# Mutating a helical minibinder against a bacterial CSD domain-containing protein

The target, a bacterial cold-shock domain (CSD) protein: MPTGKVKWYDVEKGFGFLSQDEGEDVYVRSSALPKGVEGLKPGQRVEFGMAAGRRGPQALSLKLLEPPQSVRGGERQGHKESAPQQPRKNPDDLHGMIEDMITLLEATVQPDLRKGKYPDRKMSQRIAEVVRGVARELDH

The starting binder, 68 residues long: SIFARMRRMVRERLPSMSPSMQERFLDSFIDFFRENGGDVEEAEDEESFRKVLANLLLFILEYRLRSQ

Predicted complex (target, then binder):
Amino acid sequence: MPTGKVKWYDVEKGFGFLSQDEGEDVYVRSSALPKGVEGLKPGQRVEFGMAAGRRGPQALSLKLLEPPQSVRGGERQGHKESAPQQPRKNPDDLHGMIEDMITLLEATVQPDLRKGKYPDRKMSQRIAEVVRGVARELDH
Amino acid sequence: SIFARMRRMVRERLPSMSPSMQERFLDSFIDFFRENGGDVEEAEDEESFRKVLANLLLFILEYRLRSQ
């Protein structure tokens, strides 16, 4: 059965991606999570069924594999992070992300402010998190 | 079309994803957008296209900042 690690999962969006031990990344939806599991953490090891299709592989019936306690507890491997602590993005990547952030702000926040209105609260909260994320990359 | 524009945006910003994963990512955006009161299918003019594309851009940035 295929095994791998959680690459990224977003509880609010209900989807994510797994990296396989052998093969391409695999899409996972909330419906594939085990009963009682609401979300996944990056770096969790998993075993799963897989369906192939014209949209690429998708995980089915995911099972969480329990890591060895002491070793896995220390496996921050200082670099394959499960959290936002990452190698610094290279200048080209950061440049593109900043251009996109500026485009986003001009397309969403600025029009409302020019009309004397505050932007939508949920949208504003999401955008604020993006701005904070970019700030962390600059402050690396 | 709006779908062509969305695919271009994803391809340009997430080139390390395979084409099939790019389509999965886009499908996830469309579902998320609909759950939040939007509908990509209702975009018919440049203003509505810009709204959809701005929301997709936000979705992409959220992914890029959280993934590596």

The site has two parts. One is the target's strand region, with aromatic W8, F15, F17 and Y27 and neighbouring loops that carry K13 and R55. The other is a helical surface, where the target's M97, L104, I127, V130 and V134 lie alongside charged D100 and R126. Helix 2 of the binder mainly covers the strand region, while helix 3 reaches both parts.

Every structure and outcome here is a computational prediction, and none comes from an assay. Each design is made from, and compared with, the best one so far, called the parent.

## Design 1: R24V, L58P and L65Y

The R24V/L58P/L65Y variant is predicted to bind far less strongly, and it cannot be placed reliably on the target. In the parent, R24 of helix 2 hydrogen-bonds to the target's Q58 and the backbone of R55 and G56. On helix 3, L58 lies against the target's L104, M123, R126 and I127, and L65 against M97, V130, G133 and V134. Valine has no side-chain hydrogen bonds to offer, proline disrupts helices, and tyrosine is bulky, so any of them could be responsible.

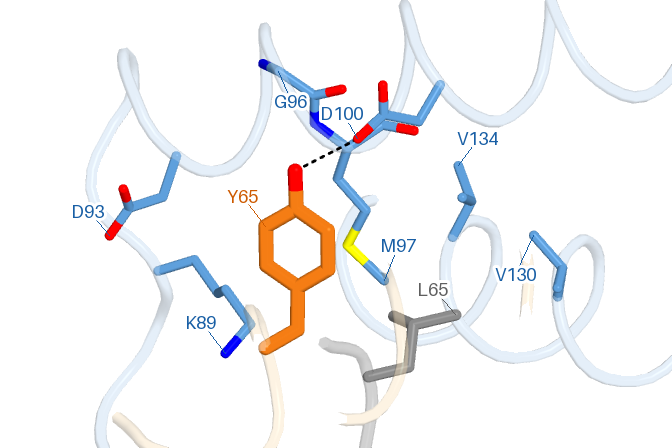
L65Y near the target's M97, V130 and V134, with the old side chain gray, the new one orange and target residues blue. These views use one predicted model apiece and draw its polar contacts as dashes; the discussion ignores those that don't recur across predictions.

## Design 2: L57F, L58M and L65I

In the L57F/L58M/L65I variant, the predicted bond with the target is far weaker than in the parent, again with no dependable placement. All three leucines face the target's helices, with L57 resting against its D100, T103 and L104. The replacements are all hydrophobic, which suggests that shape matters as well as greasiness, although the loss cannot be assigned to one position.

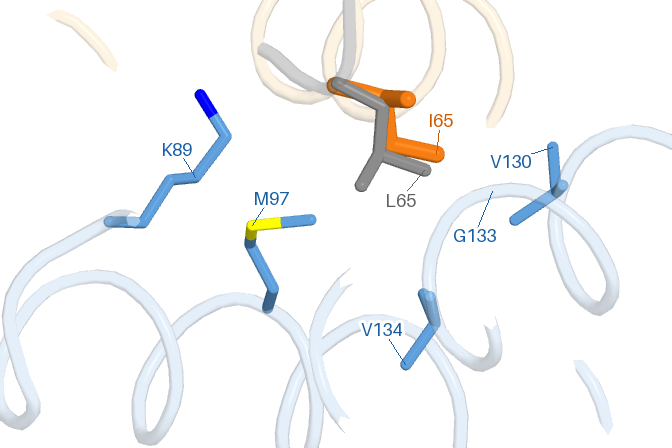
L65I beside the target's M97, V130, G133 and V134.

## Design 3: Q68A

Given Q68A, the model would expect binding that is essentially unaltered. The binder's last residue only grazes the target's Q86 and K89 as glutamine, and K7 as alanine. There seems to be little to lose or gain at this loose end, and the parent keeps Q68.

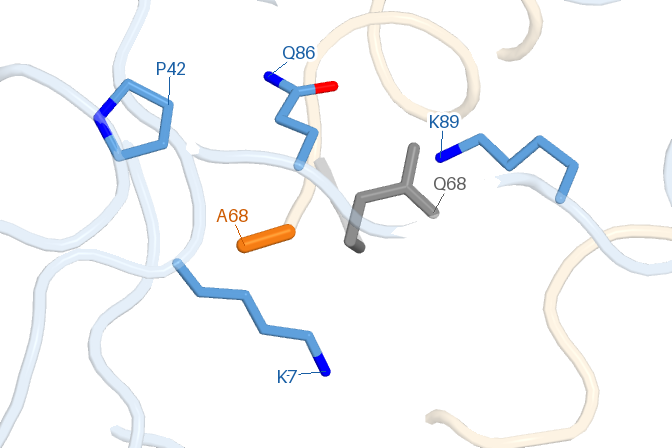
Q68A with the target's K7, Q86 and K89.

## Design 4: S67A

The S67A variant is predicted to bind more strongly, and it becomes the parent. Position 67 lies in the loop after helix 3 and leans on the target's W8 both before and after. Dropping a hydroxyl beside an indole ring is chemically reasonable, but the contacts themselves do not explain the gain.

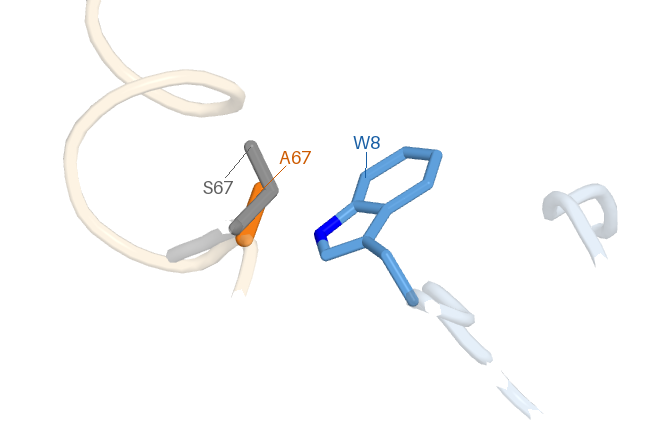
S67A next to the target's W8.

## Design 5: E23Q, F25M and D27Y

In the E23Q/F25M/D27Y variant, the modelled bond with the target is weaker than in the parent. On helix 2, E23 and D27 each form a salt bridge with the target's R55. Their neutral replacements give these up, with the glutamine hydrogen-bonding to the target's R54 backbone and the tyrosine simply lying against R55.

Where the binder's F25 spans the target's F15 and F17, methionine reaches only F17. The binder's M17 and A67 also lose their packing, and its R24 lets go of the target's G56 backbone. Lost charge pairing and thinner aromatic packing are both plausible causes, and the mutations are dropped.

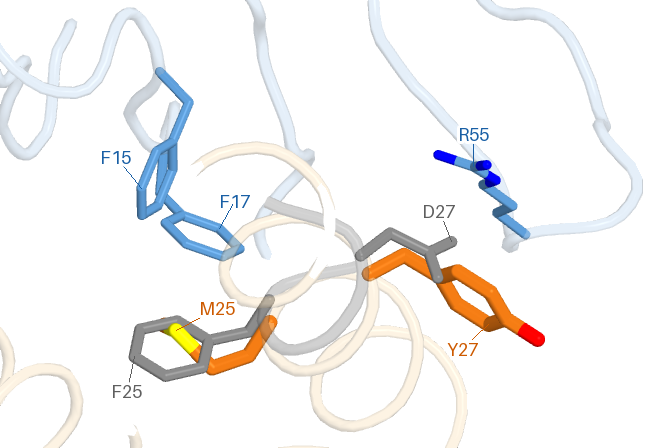
F25M and D27Y with the target's F15, F17 and R55.

## Design 6: Y63V

Given Y63V, the model would expect binding that is about the same. The helix 3 tyrosine touches the target's W8 and F17, whereas valine touches W8 and K13. Elsewhere, the binder's R24 picks up the target's F17, its F25 picks up W8, and its N36 hydrogen-bonds to K122, while its R64 loses a salt bridge to D93. These shifts may compensate for the missing ring. The parent retains Y63.

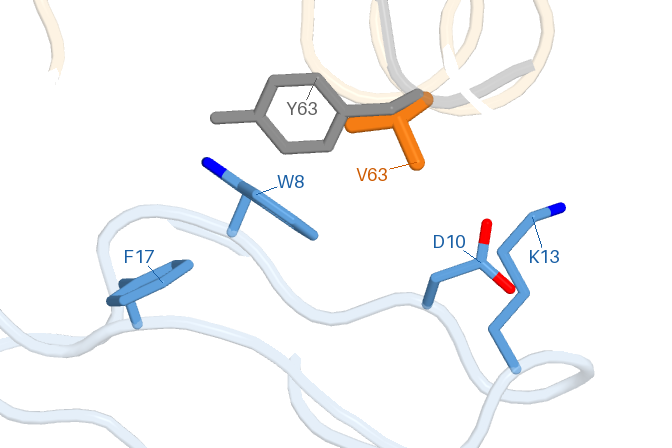
Y63V among the target's W8, K13 and F17.

## Design 7: R24Y

The R24Y variant is predicted to bind more strongly and takes over as parent. On helix 2, arginine lies against the target's Y27, R55 and Q58, with hydrogen bonds to Q58 and the R55 and G56 backbone. Tyrosine gives up Q58, but nestles against Y27, R55 and G56 and hydrogen-bonds to the backbone from R54 through G56. The binder's S20 also gains a hydrogen bond to the target's R55 backbone, though its R64 loses the salt bridge to D93.

A likely reading is that tyrosine supplies a rigid packing surface and a hydroxyl for the backbone, while removing a positive charge from beside an arginine-rich loop.

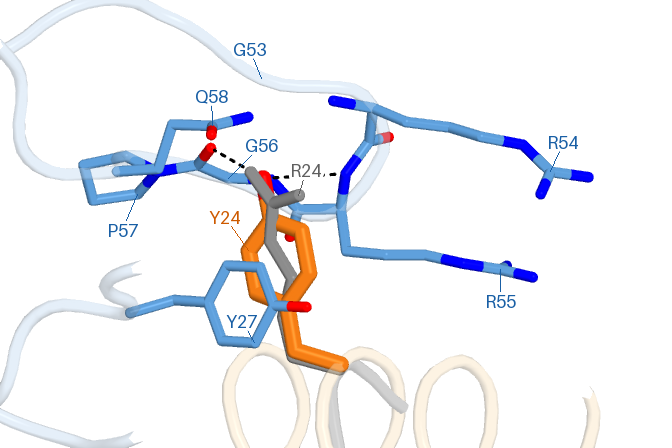
R24Y beside the target's Y27 and residues G53 to Q58.

## Design 8: D31E

In the D31E variant, the predicted bond with the target is about as strong as in the parent. D31 on helix 2 has no steady partner in this parent, and the longer glutamate reaches the target's R29 to form a salt bridge. Such pairs often yield little when water competes for both charges, which may be the case here. D31 stays.

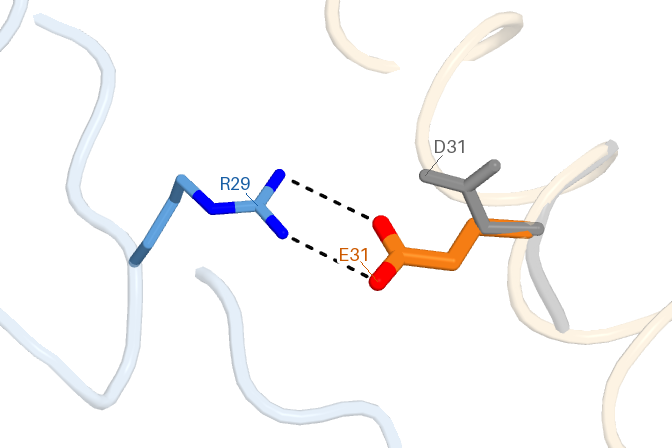
D31E and the target's R29.

## Design 9: Y24M, N36F and A67V

Given Y24M, N36F and A67V, the model would expect binding that is greatly diminished, and it settles on no trustworthy arrangement of the complex. In the parent, N36 on helix 2 merely brushes the target's K122, and A67 brushes W8. The binder's Y24 has far more to lose, since methionine cannot replace its hydroxyl. That makes Y24M the natural suspect, although this design does not isolate it.

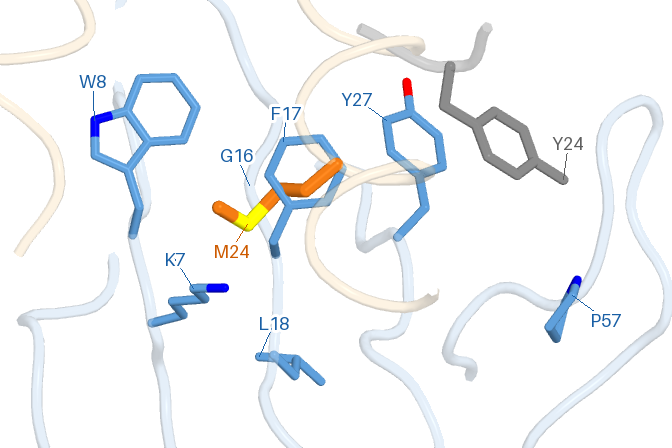
Y24M laid onto the parent's pose, with the target's W8, F17, Y27 and P57.

## Design 10: R66Q

The R66Q variant is expected to bind about as strongly as the parent. At the end of helix 3, arginine lies against the target's D10 and forms a salt bridge with it, whereas glutamine hydrogen-bonds to W8. One polar contact appears to stand in for another, and the mutation is not kept.

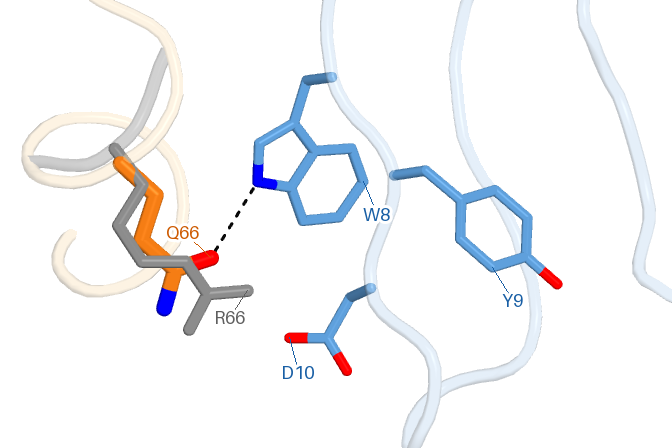
R66Q near the target's W8, Y9 and D10.

## Design 11: Y24D

In the Y24D variant, the computed bond with the target is weaker than in the parent. Aspartate touches only the target's F17, giving up all of tyrosine's packing and backbone hydrogen bonds. The binder's S20 loses its hydrogen bond too, its M17 leaves the target's F17, and its M21 leaves V26. An acid might look attractive near the target's R54 and R55, but this one pairs with neither, perhaps because it is too short. Y24 stays.

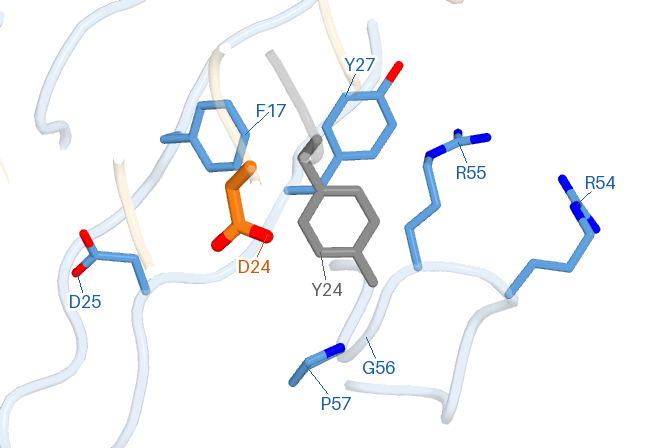
Y24D with the target's F17, Y27, R54, R55 and G56.

## Design 12: I2L, A54L and A67S

Given I2L, A54L and A67S, the model would expect binding that is improved, and all three pass into the new parent. Position 2 on helix 1 has no lasting target contact either way. On helix 3, A54 only skims the target's L104, A107 and T108, while leucine makes firm contact with A107. Position 67 returns to serine and trades a faint touch on the target's W8 for a backbone hydrogen bond to K89.

The binder's L61 also gains the target's M101, and its R64 recovers the salt bridge to D93. Helix 3 seems better seated, and the larger hydrophobe at 54 is an appealing explanation, but credit belongs to the set.

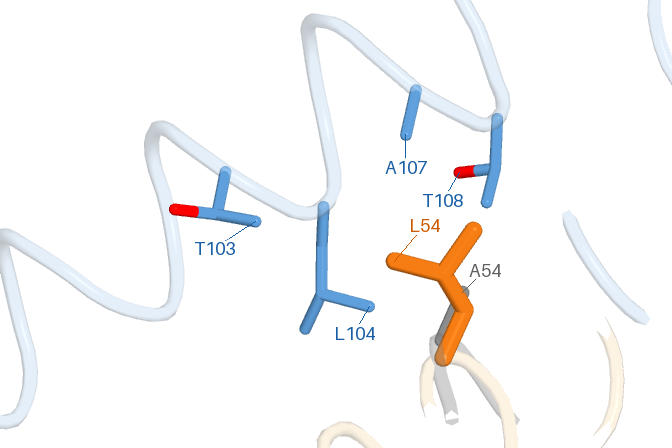
A54L facing the target's T103, L104, A107 and T108.

## Design 13: L61Y

The L61Y variant is predicted to bind much less strongly. In the middle of helix 3, leucine fits among the target's M97, D100, M101 and V130, and tyrosine keeps all but M101. The binder's R64 swings from the target's D93 and M97 to a salt bridge with D100, and its F32 loses R126. The wider, polar-tipped ring likely fits this pocket poorly and unsettles its neighbours, so L61 stays.

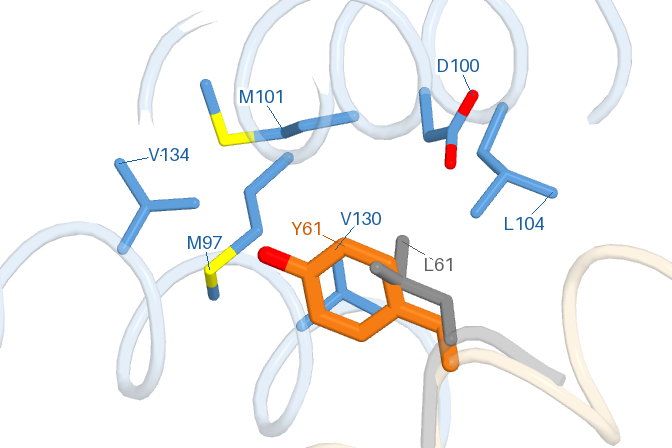
L61Y among the target's M97, D100, M101 and V130.

## Design 14: M21V

In the M21V variant, the predicted bond with the target is weaker than in the parent. From helix 2, methionine stretches across the target's F17, D25, V26 and Y27, but valine reaches only F17 and D25. A new hydrogen bond from the binder's N36 to the target's K122 does not make up the difference. Length appears to matter, and M21 is retained.

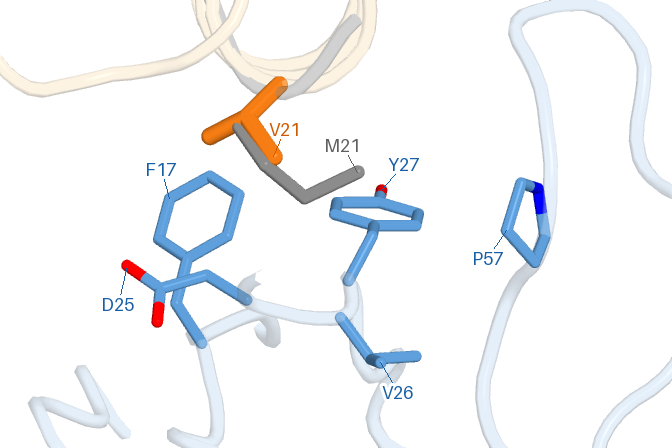
M21V with the target's F17, D25, V26 and Y27.

## Design 15: Y24M

Given Y24M alone, the model would expect binding that is sharply diminished. Methionine preserves the packing against the target's Y27, R55 and G56, but loses the hydrogen bonds to the R55 and G56 backbone. Hydrophobic contact alone therefore seems insufficient, and this mutation could account for much of design 9's loss. The contacts do not explain why the drop exceeds that of Y24D, which was made in a different parent.

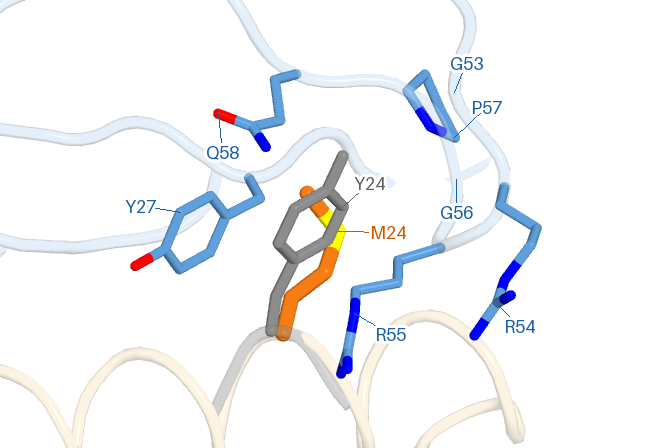
Y24M beside the target's Y27, R55 and G56.

## Design 16: F25L, F32M and L57D

The F25L/F32M/L57D variant is expected to bind far less strongly. Leucine at 25 keeps the target's F17 but loses F15, while methionine at 32 retains phenylalanine's contacts with the target's K13 and R126. Aspartate at 57 abandons the packing against the target's D100, T103 and L104 and puts a negative charge close to D100.

The binder's S28 also loses its hydrogen bond to the target's Y27, and its R64 gains bonds to D100 and the D93 backbone. Repulsion at 57 is a likely contributor, though it is not tested separately, and the parent stands.

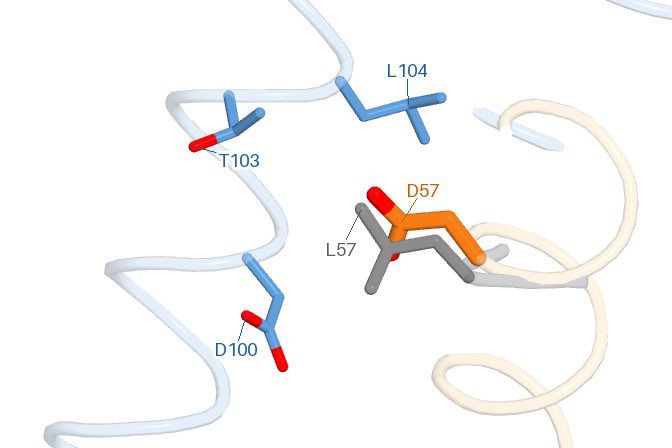
L57D facing the target's D100, T103 and L104.

## Design 17: Y24R, R50Q and F59A

In the Y24R/R50Q/F59A variant, the modelled bond with the target is much weaker than in the parent. Arginine at 24 hydrogen-bonds to the target's Q58 and G56 backbone, but loses the R55 backbone bond and the packing against G56. On helix 3, R50Q removes only a glancing contact with the target's A107, while F59A takes a ring away from K13 and F15 and leaves a faint touch on R126. Undoing the gain of design 7 probably hurts, and the gap at 59 may add to it.

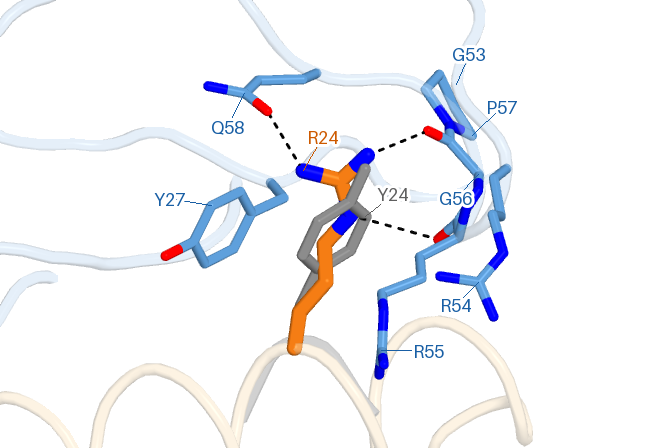
Y24R with the target's Y27, R55, G56 and Q58.

## What the target wants from a binder

The best design overall is design 12: SLFARMRRMVRERLPSMSPSMQEYFLDSFIDFFRENGGDVEEAEDEESFRKVLLNLLLFILEYRLRSQ

It differs from the start by I2L, R24Y and A54L, with position 67 back at serine. Its interface is modelled with confidence, and its predicted binding is far better than that of the starting binder.

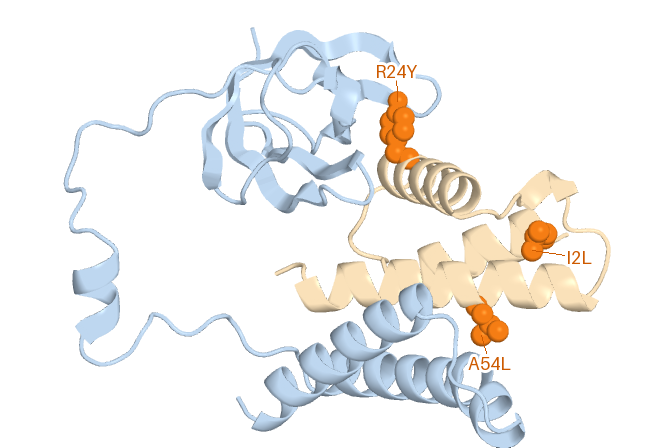
The final complex, with the target pale blue, the binder pale orange and the side chains that differ from the start as orange spheres.

On the target's strand region, the predictions favor tyrosine at binder position 24, where it both packs and hydrogen-bonds to the target's R55 loop. Arginine, aspartate and methionine all fare worse. The predictions also favor a long hydrophobe at 21, as in methionine. Phenylalanines at 25 and 59 against the target's F15, and acids at 23 and 27 beside its R55, look worth keeping, although they are changed only in combination.

On the target's helices, the predictions favor a row of leucines at binder positions 54, 57, 58, 61 and 65, with the clearest evidence at 61. Tyrosine at 61 is best avoided, as are, on less direct evidence, an acid at 57 next to the target's D100 and a proline within helix 3. Binder positions 31, 63, 66 and 68 tolerate the substitutions tried, and adding a salt bridge at 31 brings no predicted gain.